The target is a DUF218 domain-containing protein from Rhodococcus.

Target sequence: MAGLCVGAFSISGYFLFTNAGYDEPAAVDAIVVLGGDQDGRIDYALRLAAEGLTDTVVVSDPQGASDSREPSRCPEPSDKVRILCFVPDPLTTRGEAIYANQLSRENGWTHVLVITWRYHLPRAGYIFGQCFDGTTTMVPVALTYQYSIPRWLAEYAYQYVGYTKAFIQGRC

Starting binder sequence: SKEELKKELFELIIQQLKRGDPISLFVAYMLIMINQMDDYDDPPEFNLGGAFEAMDNYDEEFLRRLIAIAKFVLSQ

Predicted structure:
Amino acid sequence: MAGLCVGAFSISGYFLFTNAGYDEPAAVDAIVVLGGDQDGRIDYALRLAAEGLTDTVVVSDPQGASDSREPSRCPEPSDKVRILCFVPDPLTTRGEAIYANQLSRENGWTHVLVITWRYHLPRAGYIFGQCFDGTTTMVPVALTYQYSIPRWLAEYAYQYVGYTKAFIQGRC
Amino acid sequence: SKEELKKELFELIIQQLKRGDPISLFVAYMLIMINQMDDYDDPPEFNLGGAFEAMDNYDEEFLRRLIAIAKFVLSQ
Repeated sequence: MAGLCVGAFSISGYFLFTNAGYDEPAAVDAIVVLGGDQDGRIDYALRLAAEGLTDTVVVSDPQGASDSREPSRCPEPSDKVRILCFVPDPLTTRGEAIYANQLSRENGWTHVLVITWRYHLPRAGYIFGQCFDGTTTMVPVALTYQYSIPRWLAEYAYQYVGYTKAFIQGRC
Repeated sequence: SKEELKKELFELIIQQLKRGDPISLFVAYMLIMINQMDDYDDPPEFNLGGAFEAMDNYDEEFLRRLIAIAKFVLSQ
């Protein structure tokens, strides 16, 4: 019984998160970069914008909160791309989706491209489906993760907990 | 009030921990982790006091839903 549960957890975690499906970049009204580690996601968004996929990059900057001890992630202003930085409220993916929805209503956006870790994409997509009225293109950062097996198992647990939390919170 | 909901949820989590059966312990763990997570990729450490304080980040309806889940599990 326990072996079956662990096997199902590990196999489902791999296919749902480690090998999560994702979208190819496409032309959008704006790119929304979710909060997280400094892993090149902002630079990736700026490259996509430079390729013409959008003229606007929206950056979630939870480190910009007034009580944060970490430096802000907001990039320097650009003449070629409109850069909008915000501090999510709450400091979660749900807060990011709520703000993206507000910006989209204010700007007439109907389609955004969302960038985050590959293994976060399923949960982020679910939360955006709850709190964002437009359509999303869910794109991963271009990184290969070198996590140990126990680290991956911890990540699966975290993603399942977060998914359950989002389900209980419900739509905005 | 939100403070009343926080106290109620906290006490229900304590009851689940004291009950000690596998299902109650699993749900207590889930409720603690749900309140602590910040979505920034690092799994949080287990911390009951931190979970209580983190309840401030959620609205009353969310807390009521968690309370209902805890009560359902304890009724089993």

All structures and binding effects here are computed rather than measured, so they may be mistaken.

The first design carries L31I, I34M, Y40H and N57K. In the starting binder, Ile34 on helix 2 touches target Lys165, loop residue Tyr40 lies against target Gly35, Pro62 and Leu91, and Leu31 and Asn57 make no lasting contact. The modelled interface improves, and this becomes the parent, the design on which further mutations are made. Met34 additionally reaches target Thr164 and Ile168, His40 hydrogen-bonds to target Glu96, and Lys57 meets target Pro90. Any of these could contribute.

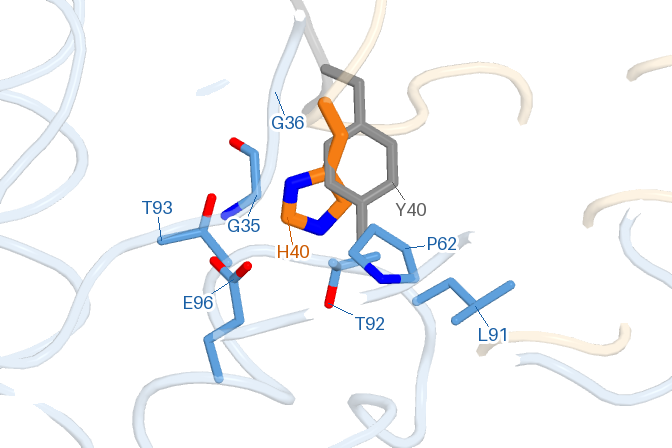
Y40H beside target Gly35, Pro62, Leu91 and Glu96, with the old side chain gray, the new one orange and target residues blue. Throughout, dashed lines are the polar contacts of just the one model drawn; the description keeps to bonds found in a majority of the models.

Next come M34Y and I69V. Binder Met34 spans target Thr164, Lys165 and Ile168, and Ile69 on helix 4 also rests on Ile168. This design is predicted to bind much worse. Val69 keeps its contact, but Tyr34 turns toward target Arg123, Tyr158, Val161 and Gly162, and binder Met37 loses the last three. The rigid ring probably displaces its neighbour.

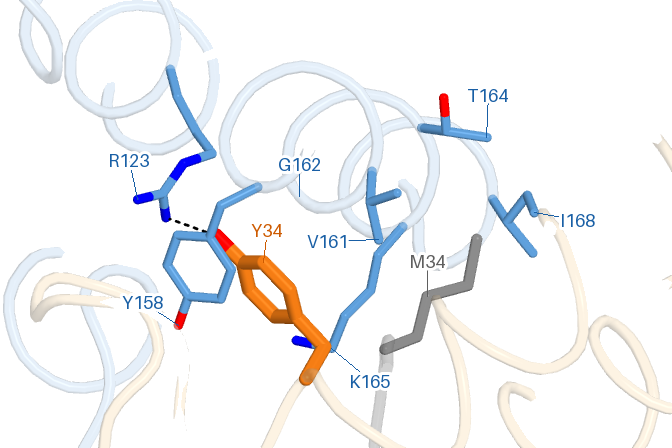
M34Y with target Arg123, Tyr158, Val161, Gly162 and Lys165.

M30E and F62V alter two hydrophobic binder residues: Met30, which covers target Val161 and Thr164, and Phe62 on helix 4, which covers target Lys165, Ile168 and Gln169. The modelled interface deteriorates sharply, and the binder can no longer be placed reliably. Putting a charge against a nonpolar surface and shrinking an aromatic side chain are both plausible causes.

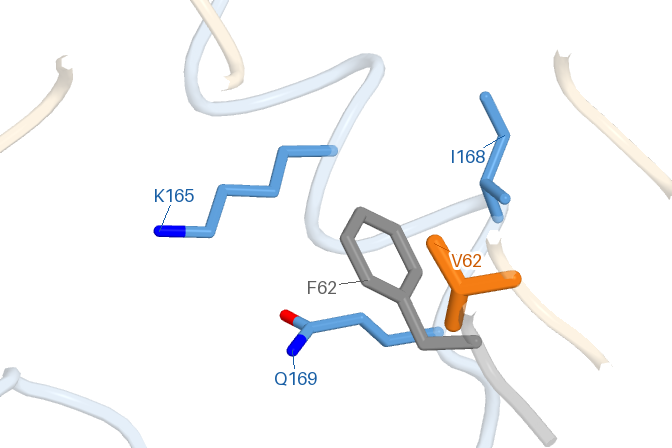
F62V with target Lys165, Ile168 and Gln169.

D39E, D42N and Y58K all fall in binder loops. Asp39 forms a salt bridge with target Arg123 and a hydrogen bond to the target's Thr93 backbone. Asp42 pairs with target Arg151, and Tyr58 hydrogen-bonds to target Lys165. The result is far inferior by the score. Both salt bridges disappear, the longer Glu39 sits near target Glu96, and Lys58 faces Lys165. These two new pairings of like charges probably repel.

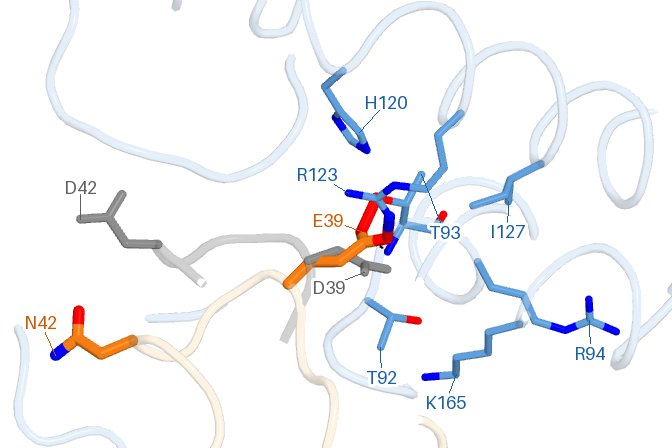
D39E and D42N with target Thr92, Thr93 and Arg123.

The following design combines P44I, at a loop proline lying on target Tyr158, with I69Q, at the isoleucine touching target Ile168. The pair is predicted to be harmful. Ile44 still meets Tyr158, but Ile168 loses both Gln69 and binder Leu66. A polar side chain may loosen this hydrophobic patch, or the loop may miss proline's rigidity.

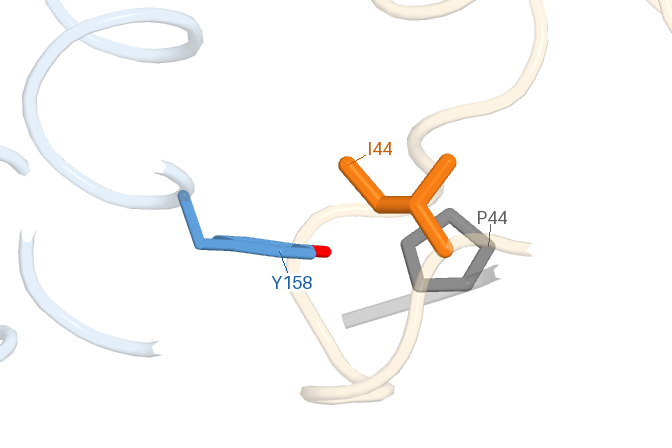
P44I with target Tyr158.

M34I and H40Y restore two starting residues, accompanied by P43H. In the parent, Met34 lies across target Thr164, Lys165 and Ile168, His40 bonds to target Glu96, and Pro43 touches target Tyr158. The combination is predicted to be harmless, though no better, and the parent stays. Ile34 touches only Lys165, Tyr40 also bonds to Glu96, and His43 shifts to target Ala154. Either ring seems able to serve at position 40, and the first design's gain cannot simply be assigned to Met34 and His40.

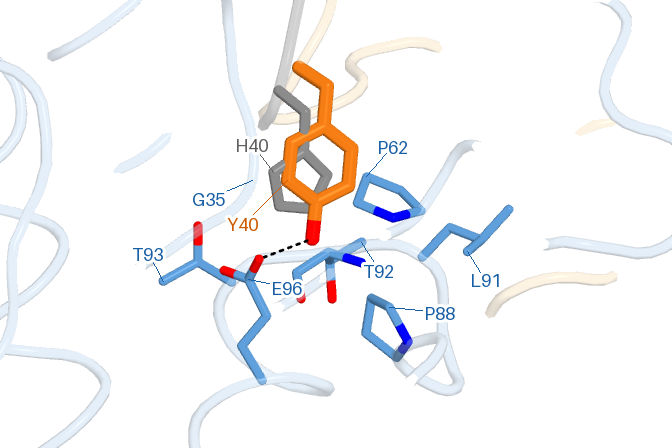
H40Y with target Gly35, Pro62, Leu91, Thr92 and Glu96.

D38N and Y58E come next. Binder Asp38 hydrogen-bonds through its backbone to target Tyr158, while Tyr58 bonds to and leans on target Lys165. This design is predicted to bind better and becomes the parent. Asn38 keeps the backbone bond, Glu58 forms a salt bridge with Lys165, and binder Met33 and Met34 gain contact with target Val161. Complementary charge is a likely explanation, consistent with the earlier Lys58 result, although D38N may share the credit.

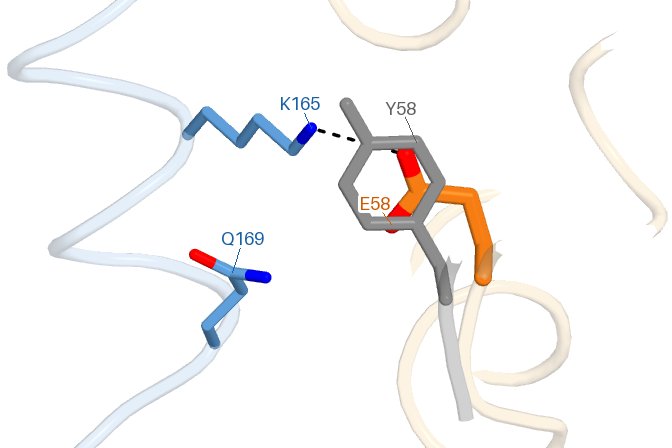
Y58E with target Lys165 and Gln169.

M34R and P43M replace the binder methionine that now stretches from target Val161 to Ile168, and the proline on target Tyr158. The mutations are predicted to be very harmful, and no dependable binding position emerges. Arginine would bring positive charge to a largely nonpolar patch beside target Lys165, which may be the trouble, but the proline's loss could also matter.

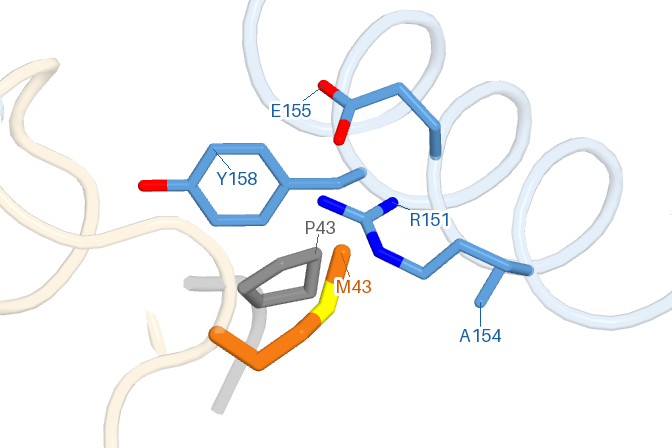
P43M with target Arg151, Ala154, Glu155 and Tyr158.

L25V on helix 2 and D56K on helix 3 change binder residues with no persistent target contact. The design is inferior by the score. Neither replacement reaches the target, so the contacts offer no explanation.

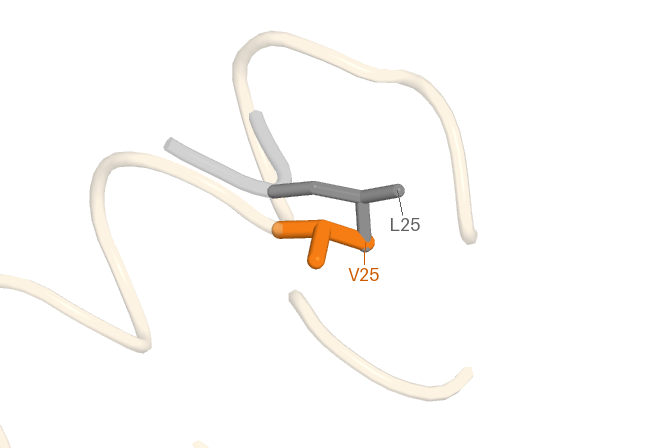
L25V, with no target residue close enough to draw.

F46L, G49E and E60D also lie away from the target, in a binder loop, helix 3 and helix 4 respectively. Here the modelled interface improves, and all three are carried into a new parent. They add no contacts of their own. Glutamate generally suits a helix better than glycine, so an effect on the binder's fold is possible but unproven.

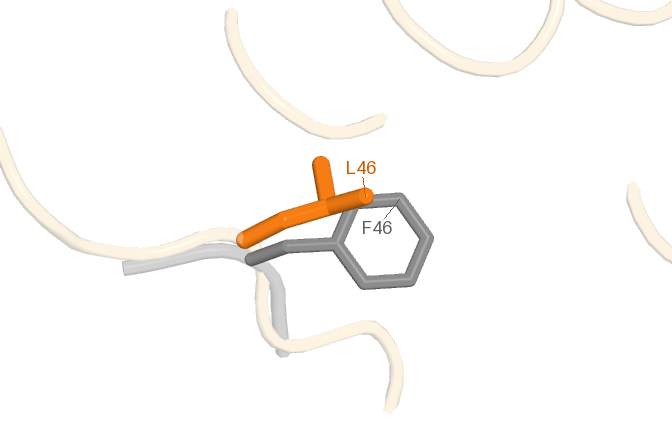
F46L, with no target residue near enough to show.

P43L and E58F put larger hydrophobic residues into binder loops. Pro43 now nestles among target Arg151, Ala154, Glu155 and Tyr158, and Glu58 pairs with target Lys165. Binding is predicted to be much worse. Leu43 retains only Ala154 and Tyr158, neighbouring Asp42 loses Arg151, and Phe58 touches Lys165 without offering a charge or hydrogen bond. Poorer loop fit and the missing polar partner for Lys165 may both count.

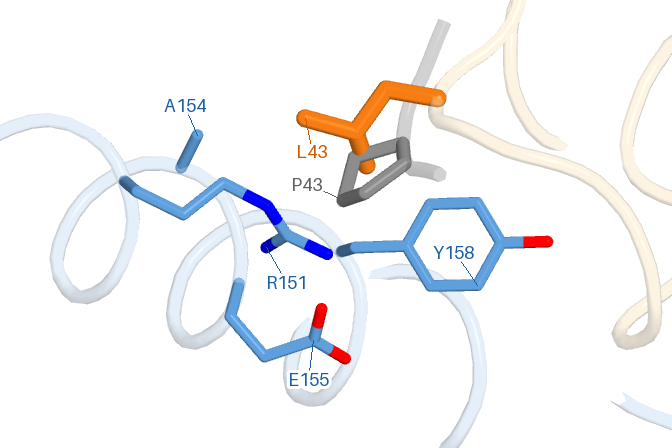
P43L with target Arg151, Ala154, Glu155 and Tyr158.

Another design brings together Y29K, M37L, D39W and E58D. Binder Tyr29 only grazes target Ala157 and Val161, while Met37 covers target Tyr158, Val161, Gly162 and Lys165. Asp39 bonds to target Thr93, Arg123 and Tyr158, and Glu58 to Lys165. The modelled interface deteriorates greatly. Asp58 preserves the salt bridge, but Lys29 makes no contact and Leu37 covers less. Trp39 moves to target Gly36, Pro62 and Leu91, and binder His40 loses much of its packing. Tryptophan is probably too bulky for the aspartate's site.

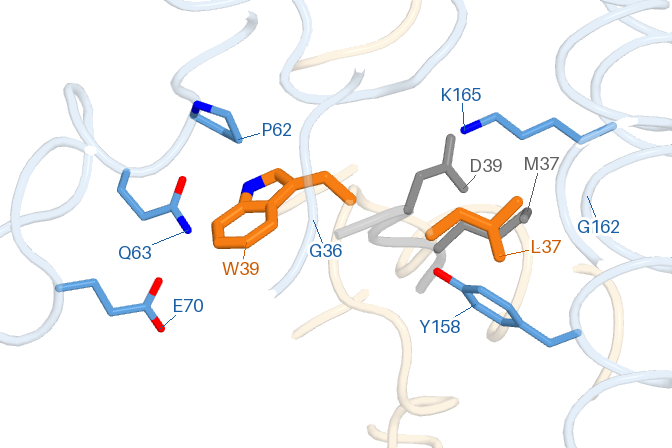
D39W and M37L with target Gly36, Pro62, Tyr158 and Lys165.

M34S and H40E act on both parts of the interface: binder Met34 lies along the target helix bearing Val161 and Ile168, and His40 sits among target Gly35, Pro62, Thr92 and Glu96. The design is predicted to bind worse. Ser34 holds only target Lys165, and Glu40 makes no stable contact. Serine seems too small to cover the patch, and glutamate lacks both the ring and a hydrogen-bond donor for Glu96.

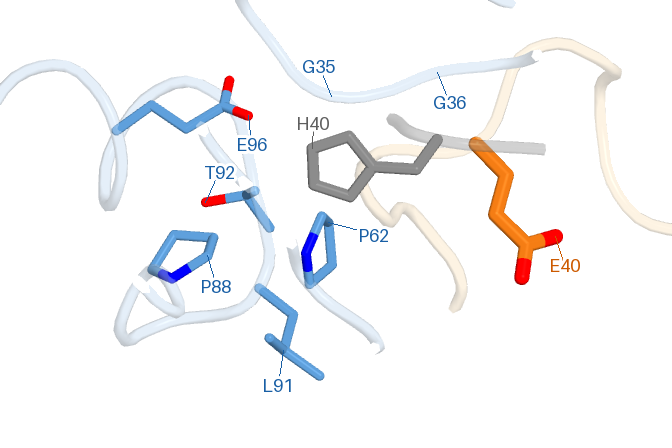
H40E with target Gly35, Pro62, Thr92 and Glu96.

L25V returns alongside H40D, D42P and F52Y. Binder His40 bonds to target Glu96 and Asp42 to target Arg151, while Leu25 and Phe52 have no regular target partner. The modelled interface is about as good as before, and the parent is retained. Asp40 touches target Gly35 but sits near the like-charged Glu96, and Pro42 merely brushes Arg151 and Tyr158 on the target. Either the lost bonds are dispensable, or another mutation offsets them.

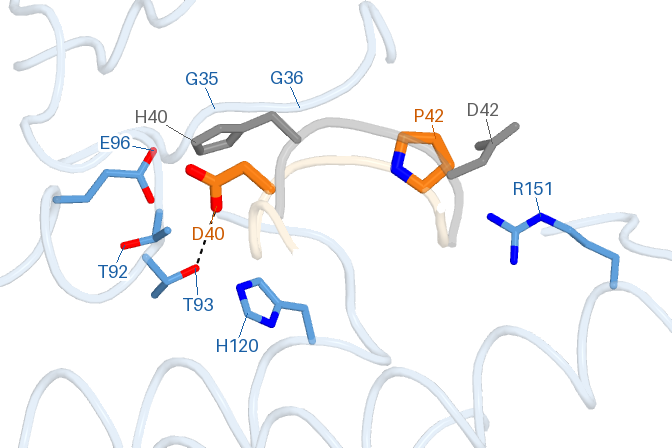
H40D and D42P with target Gly35, Glu96 and Arg151.

D42F and F62Y replace the binder aspartate paired with target Arg151 and the phenylalanine on target Lys165, Ile168 and Gln169. This design is far inferior by the score. The binder docks differently, with Tyr62 shifted toward target Val161 and Thr164, and Phe42 out of contact. The added hydroxyl may not suit the original packing, though the large ring at position 42 could equally be responsible.

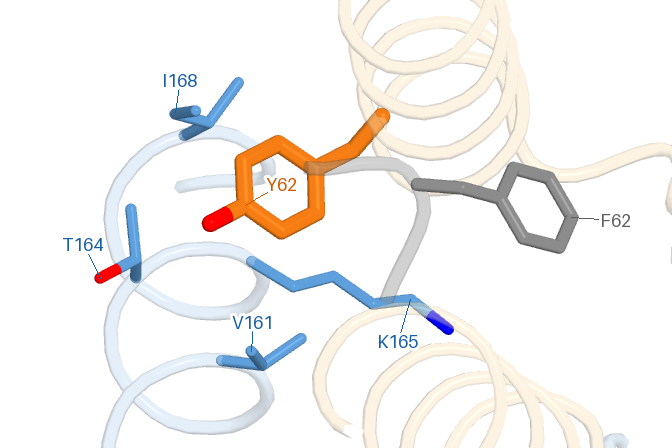
F62Y with target Val161, Thr164, Lys165 and Ile168, the old binder laid onto the new pose.

D39A, P43D and I69L follow. Binder Asp39 bonds to target Thr93, Arg123 and Tyr158, Pro43 fits between target Arg151 and Tyr158, and Ile69 touches target Ile168. Together they are predicted to be harmless, without displacing the parent. Ala39 packs against target Pro62 and Thr92 and makes a backbone hydrogen bond with target Leu91, Asp43 forms a salt bridge with Arg151, and Leu69 loses contact. The new bonds may compensate for the old, so Asp39 appears replaceable by something small, at least in this company.

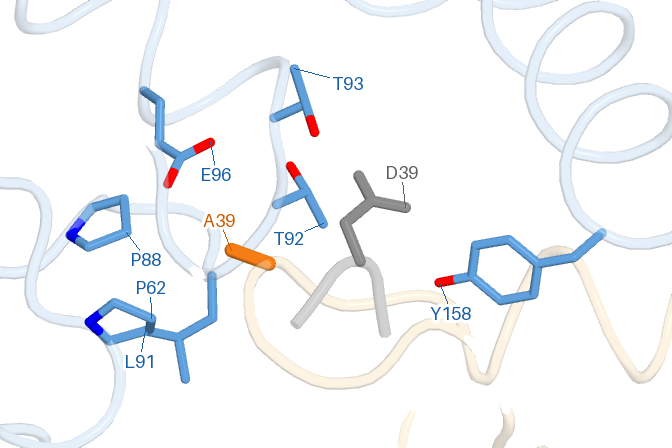
D39A with target Pro62, Leu91, Thr92, Thr93 and Tyr158.

D42G is then paired with F52Y. Binder Asp42 has its salt bridge to target Arg151, and Phe52 on helix 3 is away from the interface. The design is predicted to bind better, and both mutations are kept. Gly42 only skims target Arg151 and Tyr158, Tyr52 stays out of contact, and binder Met33 gains Tyr158 while Met30 and Met37 lose some packing. These contacts do not readily explain the gain. Glycine may relax the loop, or Tyr52 may help indirectly, but the salt bridge appears unnecessary.

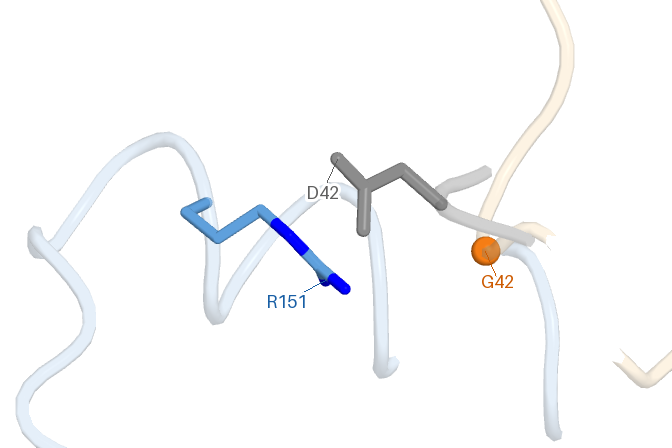
D42G with target Arg151.

That design is the best overall and is predicted to bind far better than the starting binder. It carries L31I, I34M, D38N, Y40H, D42G, F46L, G49E, F52Y, N57K, Y58E and E60D.

Final binder sequence: SKEELKKELFELIIQQLKRGDPISLFVAYMIIMMNQMNDHDGPPELNLEGAYEAMDKEDDEFLRRLIAIAKFVLSQ

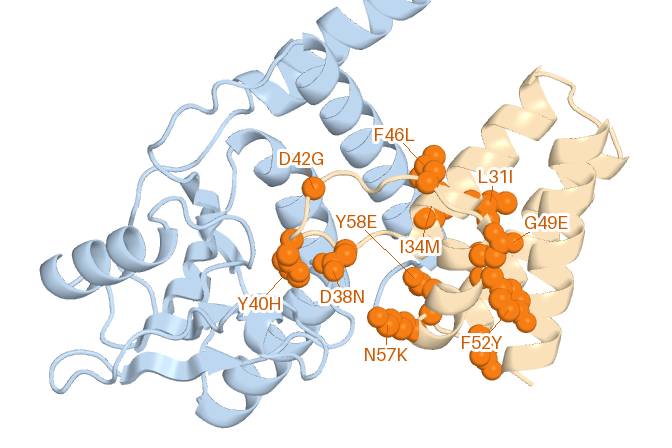
The final complex, with the target pale blue, the binder pale orange and side chains that differ from the start as orange spheres.

The predictions favor a binder that covers the target helix from Tyr158 to Gln169 with hydrophobic side chains: flexible methionines at binder positions 30, 33, 34 and 37, phenylalanine at 62 and isoleucine at 69. Binder Arg65 adds hydrogen bonds to the backbone at that helix's end, and glutamate at 58 complements target Lys165. In the binder loop, they favor a compact residue at 39, with aspartate reaching target Thr93 and Arg123, and histidine or tyrosine at 40 beside target Pro62 and Glu96. Glycine suits position 42, and prolines at 43 and 44 fit against target Tyr158.

They disfavor charged residues at 30 or 34, tyrosine or serine at 34, lysine or phenylalanine at 58, replacing Phe62, and larger side chains at 39, 42 or 43, although histidine and aspartate are tolerated at 43. Because every design changes several residues at once, each of these preferences remains an inference.